# Mutating a helical minibinder against a C4-type zinc ribbon protein

The binder covers a long strip on two helices and their connecting loop in a C4-type zinc ribbon domain-containing protein from Microbacteriaceae. Near the loop, this surface mixes hydrophobic side chains with polar ones. Farther along come glutamines and asparagines, then glutamates surrounding a leucine and a methionine.

Target sequence: MKASPADQKTLLTLQSIDTGVQRTAHRAANLPEAARIAQLQAEIETVRLRRLERVGVRDDAQTELGRIESDVAVVAARMKRDADRLQSSTSVKDVEALQSEIASLQNRQNNLEEIQLNVMERVEAAEDAVAQVDAERAGLQELLDEVVAKRDAELVELEAERARLTADRESLAPGIPADLLALYDQRRARGGIGAALFRAGTCGACKMSLTGNDLQAVRAAPSEEVVQCPECAAIVVRTDESGLI

The starting design, a 74-residue minibinder with two helices: MDISDYFDLQQMIRRLIRRILRLRMKRNGTNGKEYRRARRIYRRLMKFFRRLRDELIQSYRDRYRDRVRDRRRR

A model of the two together, with the target as the first chain:
Amino acid sequence: MKASPADQKTLLTLQSIDTGVQRTAHRAANLPEAARIAQLQAEIETVRLRRLERVGVRDDAQTELGRIESDVAVVAARMKRDADRLQSSTSVKDVEALQSEIASLQNRQNNLEEIQLNVMERVEAAEDAVAQVDAERAGLQELLDEVVAKRDAELVELEAERARLTADRESLAPGIPADLLALYDQRRARGGIGAALFRAGTCGACKMSLTGNDLQAVRAAPSEEVVQCPECAAIVVRTDESGLI
Amino acid sequence: MDISDYFDLQQMIRRLIRRILRLRMKRNGTNGKEYRRARRIYRRLMKFFRRLRDELIQSYRDRYRDRVRDRRRR
Repeated sequence: MKASPADQKTLLTLQSIDTGVQRTAHRAANLPEAARIAQLQAEIETVRLRRLERVGVRDDAQTELGRIESDVAVVAARMKRDADRLQSSTSVKDVEALQSEIASLQNRQNNLEEIQLNVMERVEAAEDAVAQVDAERAGLQELLDEVVAKRDAELVELEAERARLTADRESLAPGIPADLLALYDQRRARGGIGAALFRAGTCGACKMSLTGNDLQAVRAAPSEEVVQCPECAAIVVRTDESGLI
Repeated sequence: MDISDYFDLQQMIRRLIRRILRLRMKRNGTNGKEYRRARRIYRRLMKFFRRLRDELIQSYRDRYRDRVRDRRRR
């Protein structure tokens, strides 16, 4: 295949564009924020599980408090009835029995209220524990939102670069002879590199140094002959930078 | 004040003090110095109420005994 040296050199610009597109895609798929997002999501899930346990403790303590409050109310109501009966009693035996029961009920109320105080303390501690976990989750969510916003901004920038490179390719490709472009695209499809600079006896695509007859063939080929690397088959472009005379 | 009114008043005071203790728990925490001080005062009041109950019941018993004795005098 034959093509002008200028058309062959243009393939280096085309390859630079295509390499840039590949690099933007790779960077978009490998943003460091993706790992950080996964880490924060895992931390939030751990906090969610701890919240479930602490809510259970709070709910159990609240239920116990309601029971103790009811027990205190029952004792207080019975003590009131006994006091009312004491005021209206005409029997010495009944007065003594009521006084004994009132003393017993007040001692029971005192004991129940000590338990109530302990349960009230447990409810407050459990409520505080749930509030602490809720604050921790909110802080992690703020961090997650910040990292997601940073990732999204970087993706917008990478898409803008991809679009610019695609437009540059659409401007450049029509000026390349169709047969040359087809060969370039065919070779690029194999390994991502369709054309590379030949420099110091080395193919810029596969990085292999040519020796013997292969090197002689590349050096000796007319400037208008399109030469492919004998190792990787990518188009080798010979320019003044190649170090050939 | 009769015995019934005294117990009504005592129950009101017990409820009020428990509300104060709960506010101290929320404001100062369950291990806070101010909550622990309020808790000690509450326990002293419970001991005082026991003593006052015993005095009131004894006073009522004495008045009841005097009324029975007066009915037997002829």

All structures and binding changes here are computed, and none has been checked by measurement. Each variant is built on and compared with the working design, the best so far. Mutated positions belong to the binder, and the residues they contact belong to the target.

## S to H at position 4, R to M at position 22

S4 hydrogen-bonds to target K80 and D84, while R22 forms a salt bridge with E124. I'd call this pair a heavy loser for predicted binding. The variant cannot be placed reliably on the target. Histidine may be too bulky for the serine's site, but neither mutation is tested alone.

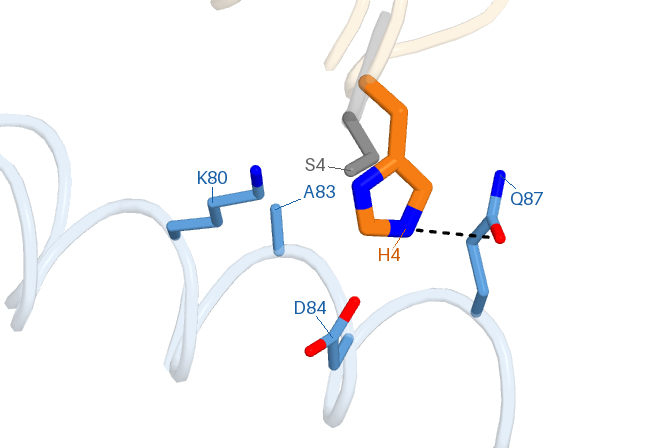
S to H at position 4 beside target K80, A83, D84 and Q87, with the old side chain gray, the new one orange and target residues blue. Here and below, any dashes link polar atoms that lie close in one sampled model; the text counts only contacts that most of the models share.

## D to N at position 8, R to K at position 53

D8 makes a salt bridge with target K80. R53 lies against A103 and Q106, hydrogen-bonding to N107 and the A103 backbone. With both mutations in, binding drops, per model. N8 touches K80 without the charge pairing, K53 keeps only Q106, and binder Y42 leaves target L117. Even conservative swaps can shed polar contacts, which may add up here.

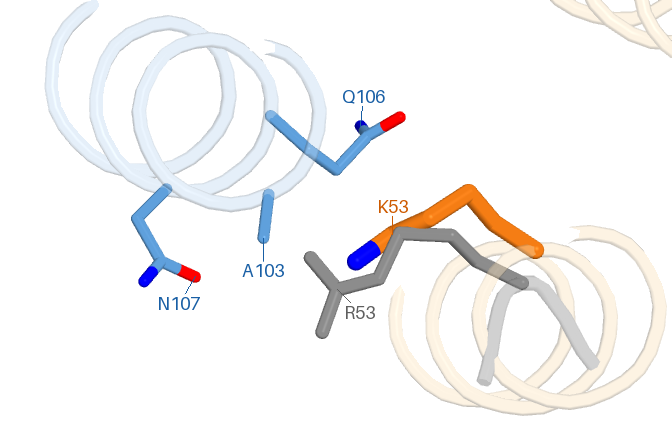
R to K at position 53, near target A103, Q106 and N107.

## M to S at position 25, Y to R at position 42, Y to E at position 64

M25 rests on target M120, E121 and E124, Y42 on L117, and Y64 on V95 and the T90 to V92 loop. The predicted outcome for engagement is a large loss. No dependable binding arrangement emerges, plausibly because nonpolar surface disappears at both ends of the interface at once.

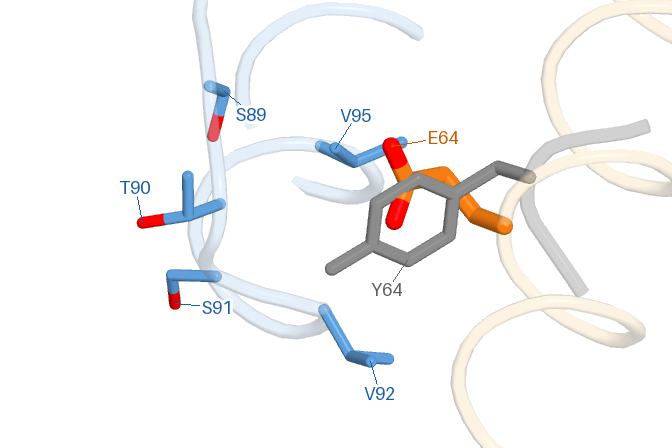
Y to E at position 64, overlaid on the earlier design's pose, near target T90, S91, V92 and V95.

## F to Y at position 7, R to L at position 43

F7 sits among target M79, A83 and I102, and R43 pairs with E114. I'd call these mutations neutral for predicted binding. Y7 keeps the packing and adds a hydrogen bond to Q106, while L43 finds no lasting partner. The changes may cancel, or both may matter little. The starting design stays.

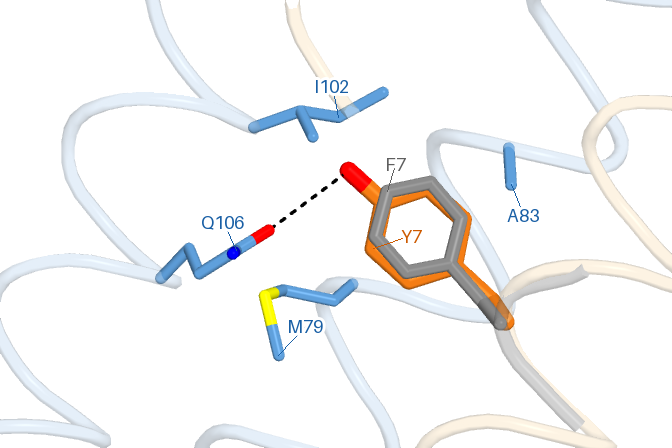
F to Y at position 7, among target M79, A83, I102 and Q106.

## R to M at position 18, R to K at position 61

R18 forms a salt bridge with target E113 and touches Q116, while R61 hydrogen-bonds to Q99. With this pair, binding rises sharply, per model, and the variant becomes the working design.

M18 lies against E113 and L117. K61 keeps the Q99 bond and reaches V95 and E96. Binder L21 also meets target L117 and binder R39 pairs with target E114, although binder R53 loses its hydrogen bonds. Better hydrophobic cover of L117 is a plausible reason, but the credit cannot be divided between the mutations.

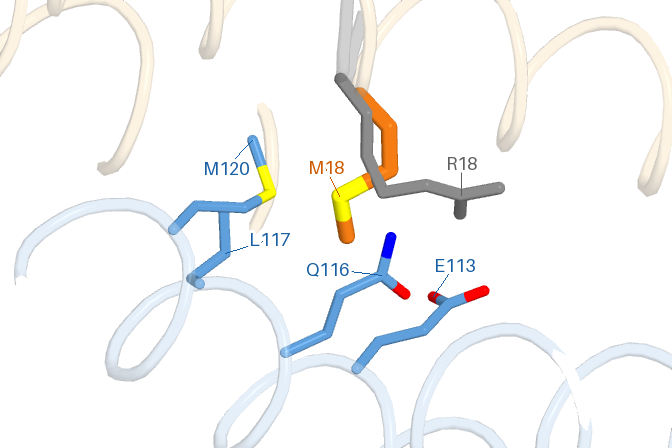
R to M at position 18, facing target E113, Q116, L117 and M120.

## Q to F at position 11, R to Y at position 14, R to H at position 53

Q11 touches target A76 and hydrogen-bonds to Q109, R14 bonds to N110 and pairs with E113, and R53 touches A103. The computed outcome for engagement is a loss. F11 contacts A73 and A76, Y14 contacts V72, E113 and Q116, and H53 bonds to Q106, which binder Q10 releases. The new ring contacts seem a poor trade for the polar network.

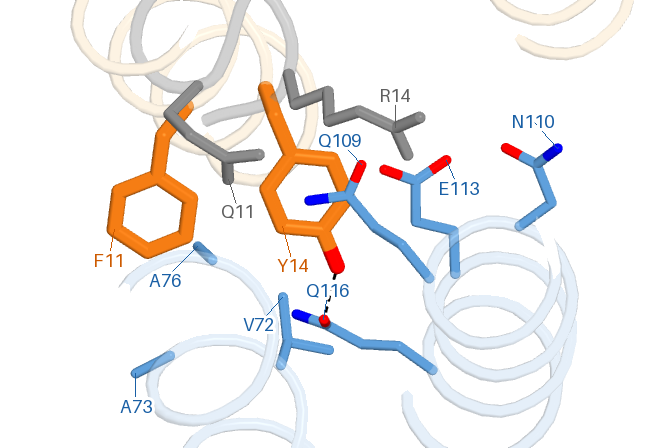
R to Y at position 14 and Q to F at position 11, with target V72, A76, Q109, N110 and E113.

## I to T at position 3, R to Y at position 14, M to R at position 25

I3 contacts target L86 and Q87, R14 holds N110 and E113, and M25 spans L117, M120, E121 and E124. I'd call this set a major loser for modelled binding. Its placement is too uncertain to read contacts from. Giving up two hydrophobic side chains together with a salt bridge is probably too costly.

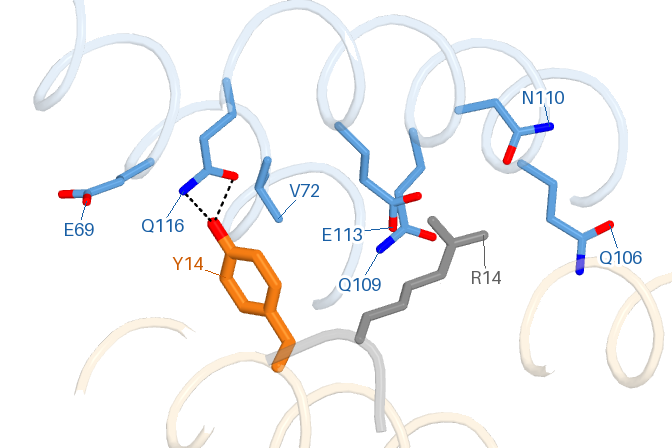
R to Y at position 14, near target V72, Q109, N110, E113 and Q116.

## Q to L at position 11, K to R at position 26, T to Y at position 30

Q11 bonds to target Q109, K26 pairs with both E124 and E127, and T30 touches E121. With these swaps, predicted binding falls. L11 only grazes A76, R26 retains E124 alone, and Y30 lies on E121 and A125. The lost Q109 and E127 interactions may outweigh the added packing.

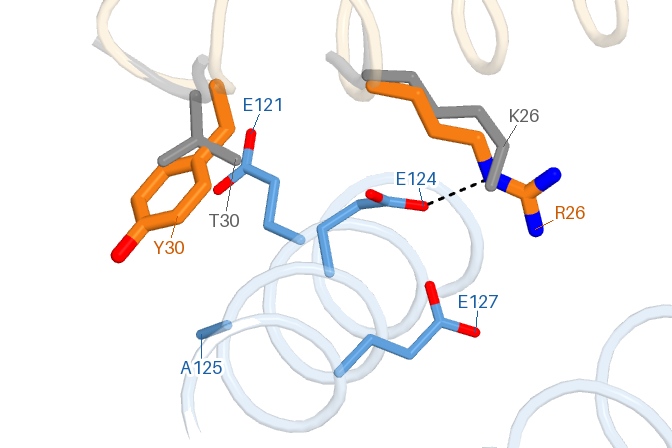
K to R at position 26 and T to Y at position 30, beside target E121, E124, A125 and E127.

## F to M at position 7, R to Q at position 50, R to S at position 53

F7 contacts target M79, A83 and I102, R50 just brushes Q106, and R53 rests on A103. The predicted outcome for engagement is an improvement, so all three mutations enter the working design.

M7 keeps M79 and A83. Q50 lies against Q106 and hydrogen-bonds to N107, while S53 bonds to Q106. Binder R36 also gains a salt bridge to target E121. Shorter, neutral polar side chains may match these amides better than arginines do, though no single mutation is isolated.

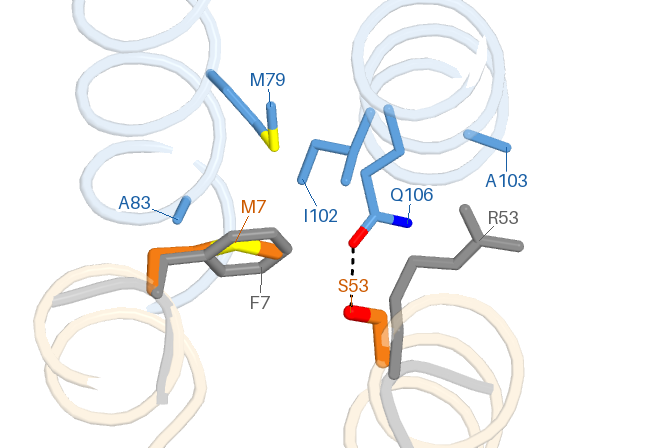
F to M at position 7 and R to S at position 53, with target M79, A83, I102, A103 and Q106.

## R to K at position 36, K to R at position 61

R36 pairs with target E121, and K61 touches V95 and bonds to Q99. I'd call the exchange neutral for computed binding, and it is not kept. K36 has no stable contact, while R61 adds a salt bridge to E96. One charge pair may simply replace another.

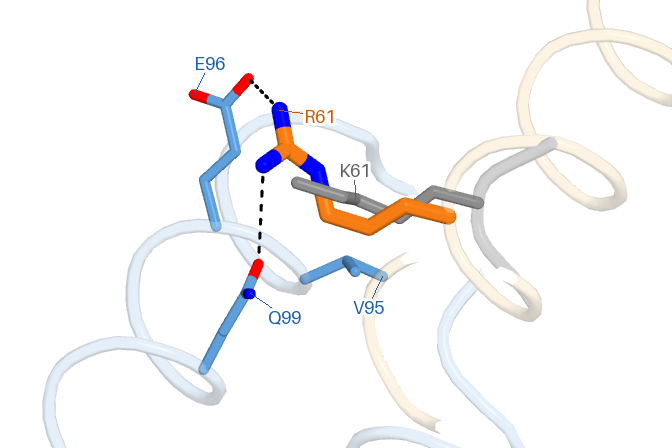
K to R at position 61, near target V95, E96 and Q99.

## M to I at position 18, F to W at position 49, Y to N at position 64

M18 covers target E113, Q116 and L117, F49 skims Q106, and Y64 lies on T90 and V92. With all three changed, binding holds steady, per model, and the working design stands. I18 trades L117 for M120, W49 remains peripheral, and N64 preserves the hydrogen bond to the T90 backbone without the ring's packing. Position 18 seems to accept another aliphatic side chain.

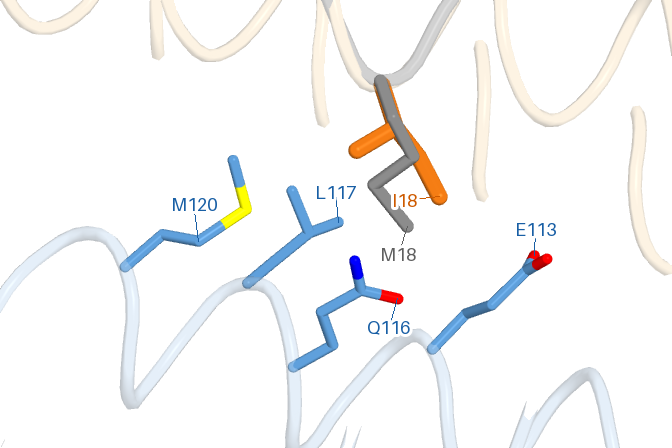
M to I at position 18, facing target E113, Q116, L117 and M120.

## D to N at position 8, Y to W at position 60

D8 pairs with target K80. Y60 contacts L86, Q87 and V95 and bonds to the Q87 and S89 backbones. The modelled outcome for engagement is essentially no change, and neither mutation is kept. N8 still touches K80, and W60 lies on S89 and V95 without those hydrogen bonds. Packing may be enough at these sites.

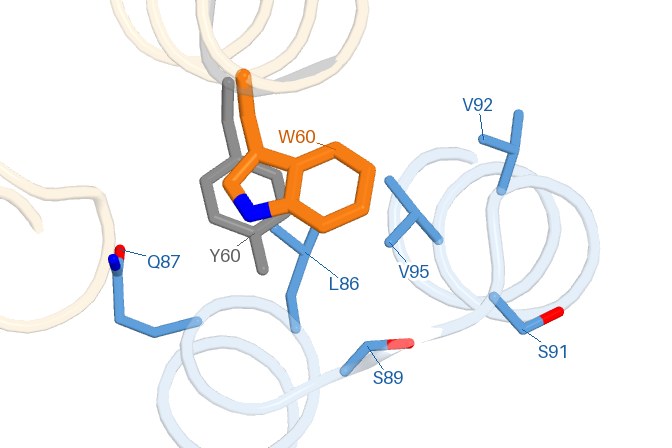
Y to W at position 60, beside target L86, Q87, S89 and V95.

## Q to V at position 10, R to P at position 14, T to E at position 30

Q10 bonds to target Q106, R14 engages Q109, N110 and E113, and T30 touches E121. I'd call this combination a severe loser for predicted binding. No trustworthy complex results. Proline probably disrupts the binder's first helix, valine has no side-chain hydrogen bond to offer, and E30 may repel target E121.

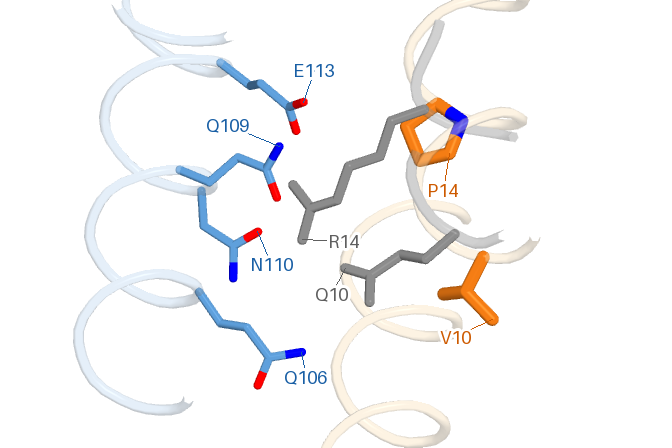
R to P at position 14 and Q to V at position 10, near target Q106, Q109, N110 and E113.

## R to M at position 22, R to H at position 39

R22 touches target M120 and pairs with E124, while R39 engages E114, L117, N118 and E121. With both replaced, modelled binding stays about level, and the arginines remain in the working design. M22 keeps M120 and H39 hydrogen-bonds to E114. The contacts do not explain why losing these salt bridges costs so little.

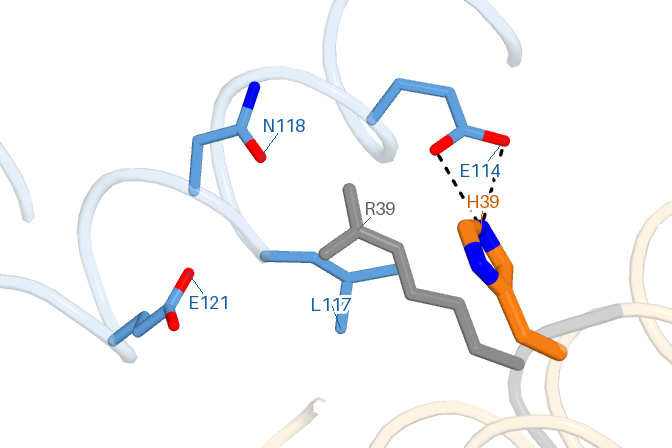
R to H at position 39, with target E114, L117, N118 and E121.

## R to Y at position 22, R to K at position 43

R22 contacts target M120 and E124, and R43 pairs with E114. The predicted outcome for engagement is no real change, so the working design is retained. Y22 rests on M120, and K43 makes no persistent contact. Both salt bridges appear dispensable.

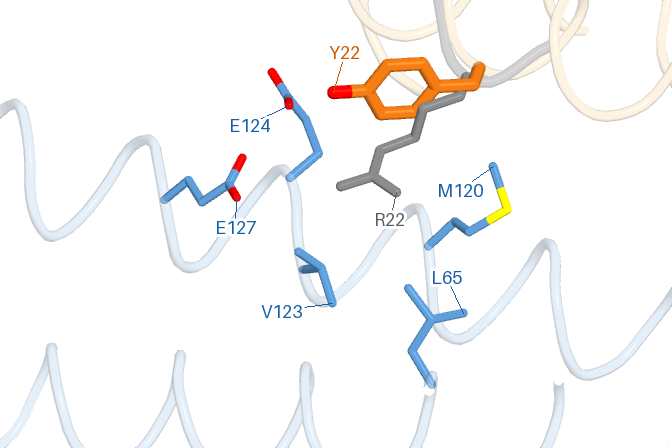
R to Y at position 22, near target L65, M120, V123, E124 and E127.

## The resulting design and what the target wants

The best design overall carries F to M at position 7, R to M at position 18, R to Q at position 50, R to S at position 53 and R to K at position 61. It is predicted to bind far better than the start, with a confidently modelled interface.

Final sequence: MDISDYMDLQQMIRRLIMRILRLRMKRNGTNGKEYRRARRIYRRLMKFFQRLSDELIQSYKDRYRDRVRDRRRR

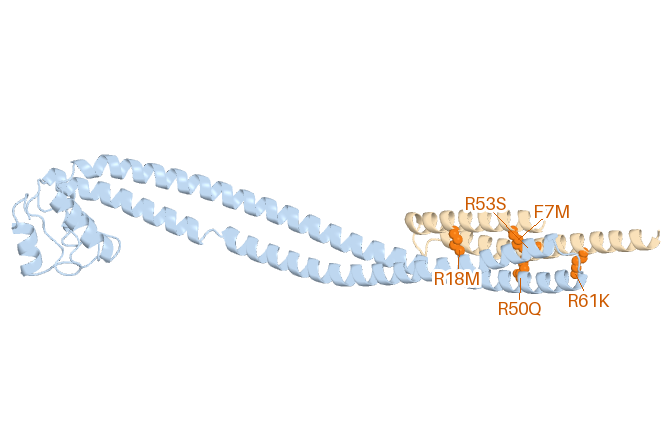
The whole final complex, with the target pale blue, the binder pale orange and side chains that differ from the start as orange spheres.

Because mutations come in groups, preferences at single positions are inferences. The predictions favor hydrophobic side chains at binder positions 18, 21 and 25 over target L117 and M120, despite the surrounding glutamates. They also favor methionine or an aromatic ring at position 7 against M79 and A83, and accept tyrosine or tryptophan at position 60 near the loop.

In the middle of the interface, they favor polar partners: binder Q10, Q50 and S53 for target Q106 and N107, and binder Q11 and R14 for target Q109, N110 and E113. Salt bridges from binder positions 22, 39 and 43 look replaceable. The changes to avoid, each seen only in variants predicted to bind less well, are bulk at position 4, hydrophobic replacements at 10 or 11, tyrosine or proline at 14, and polar or charged side chains at 25.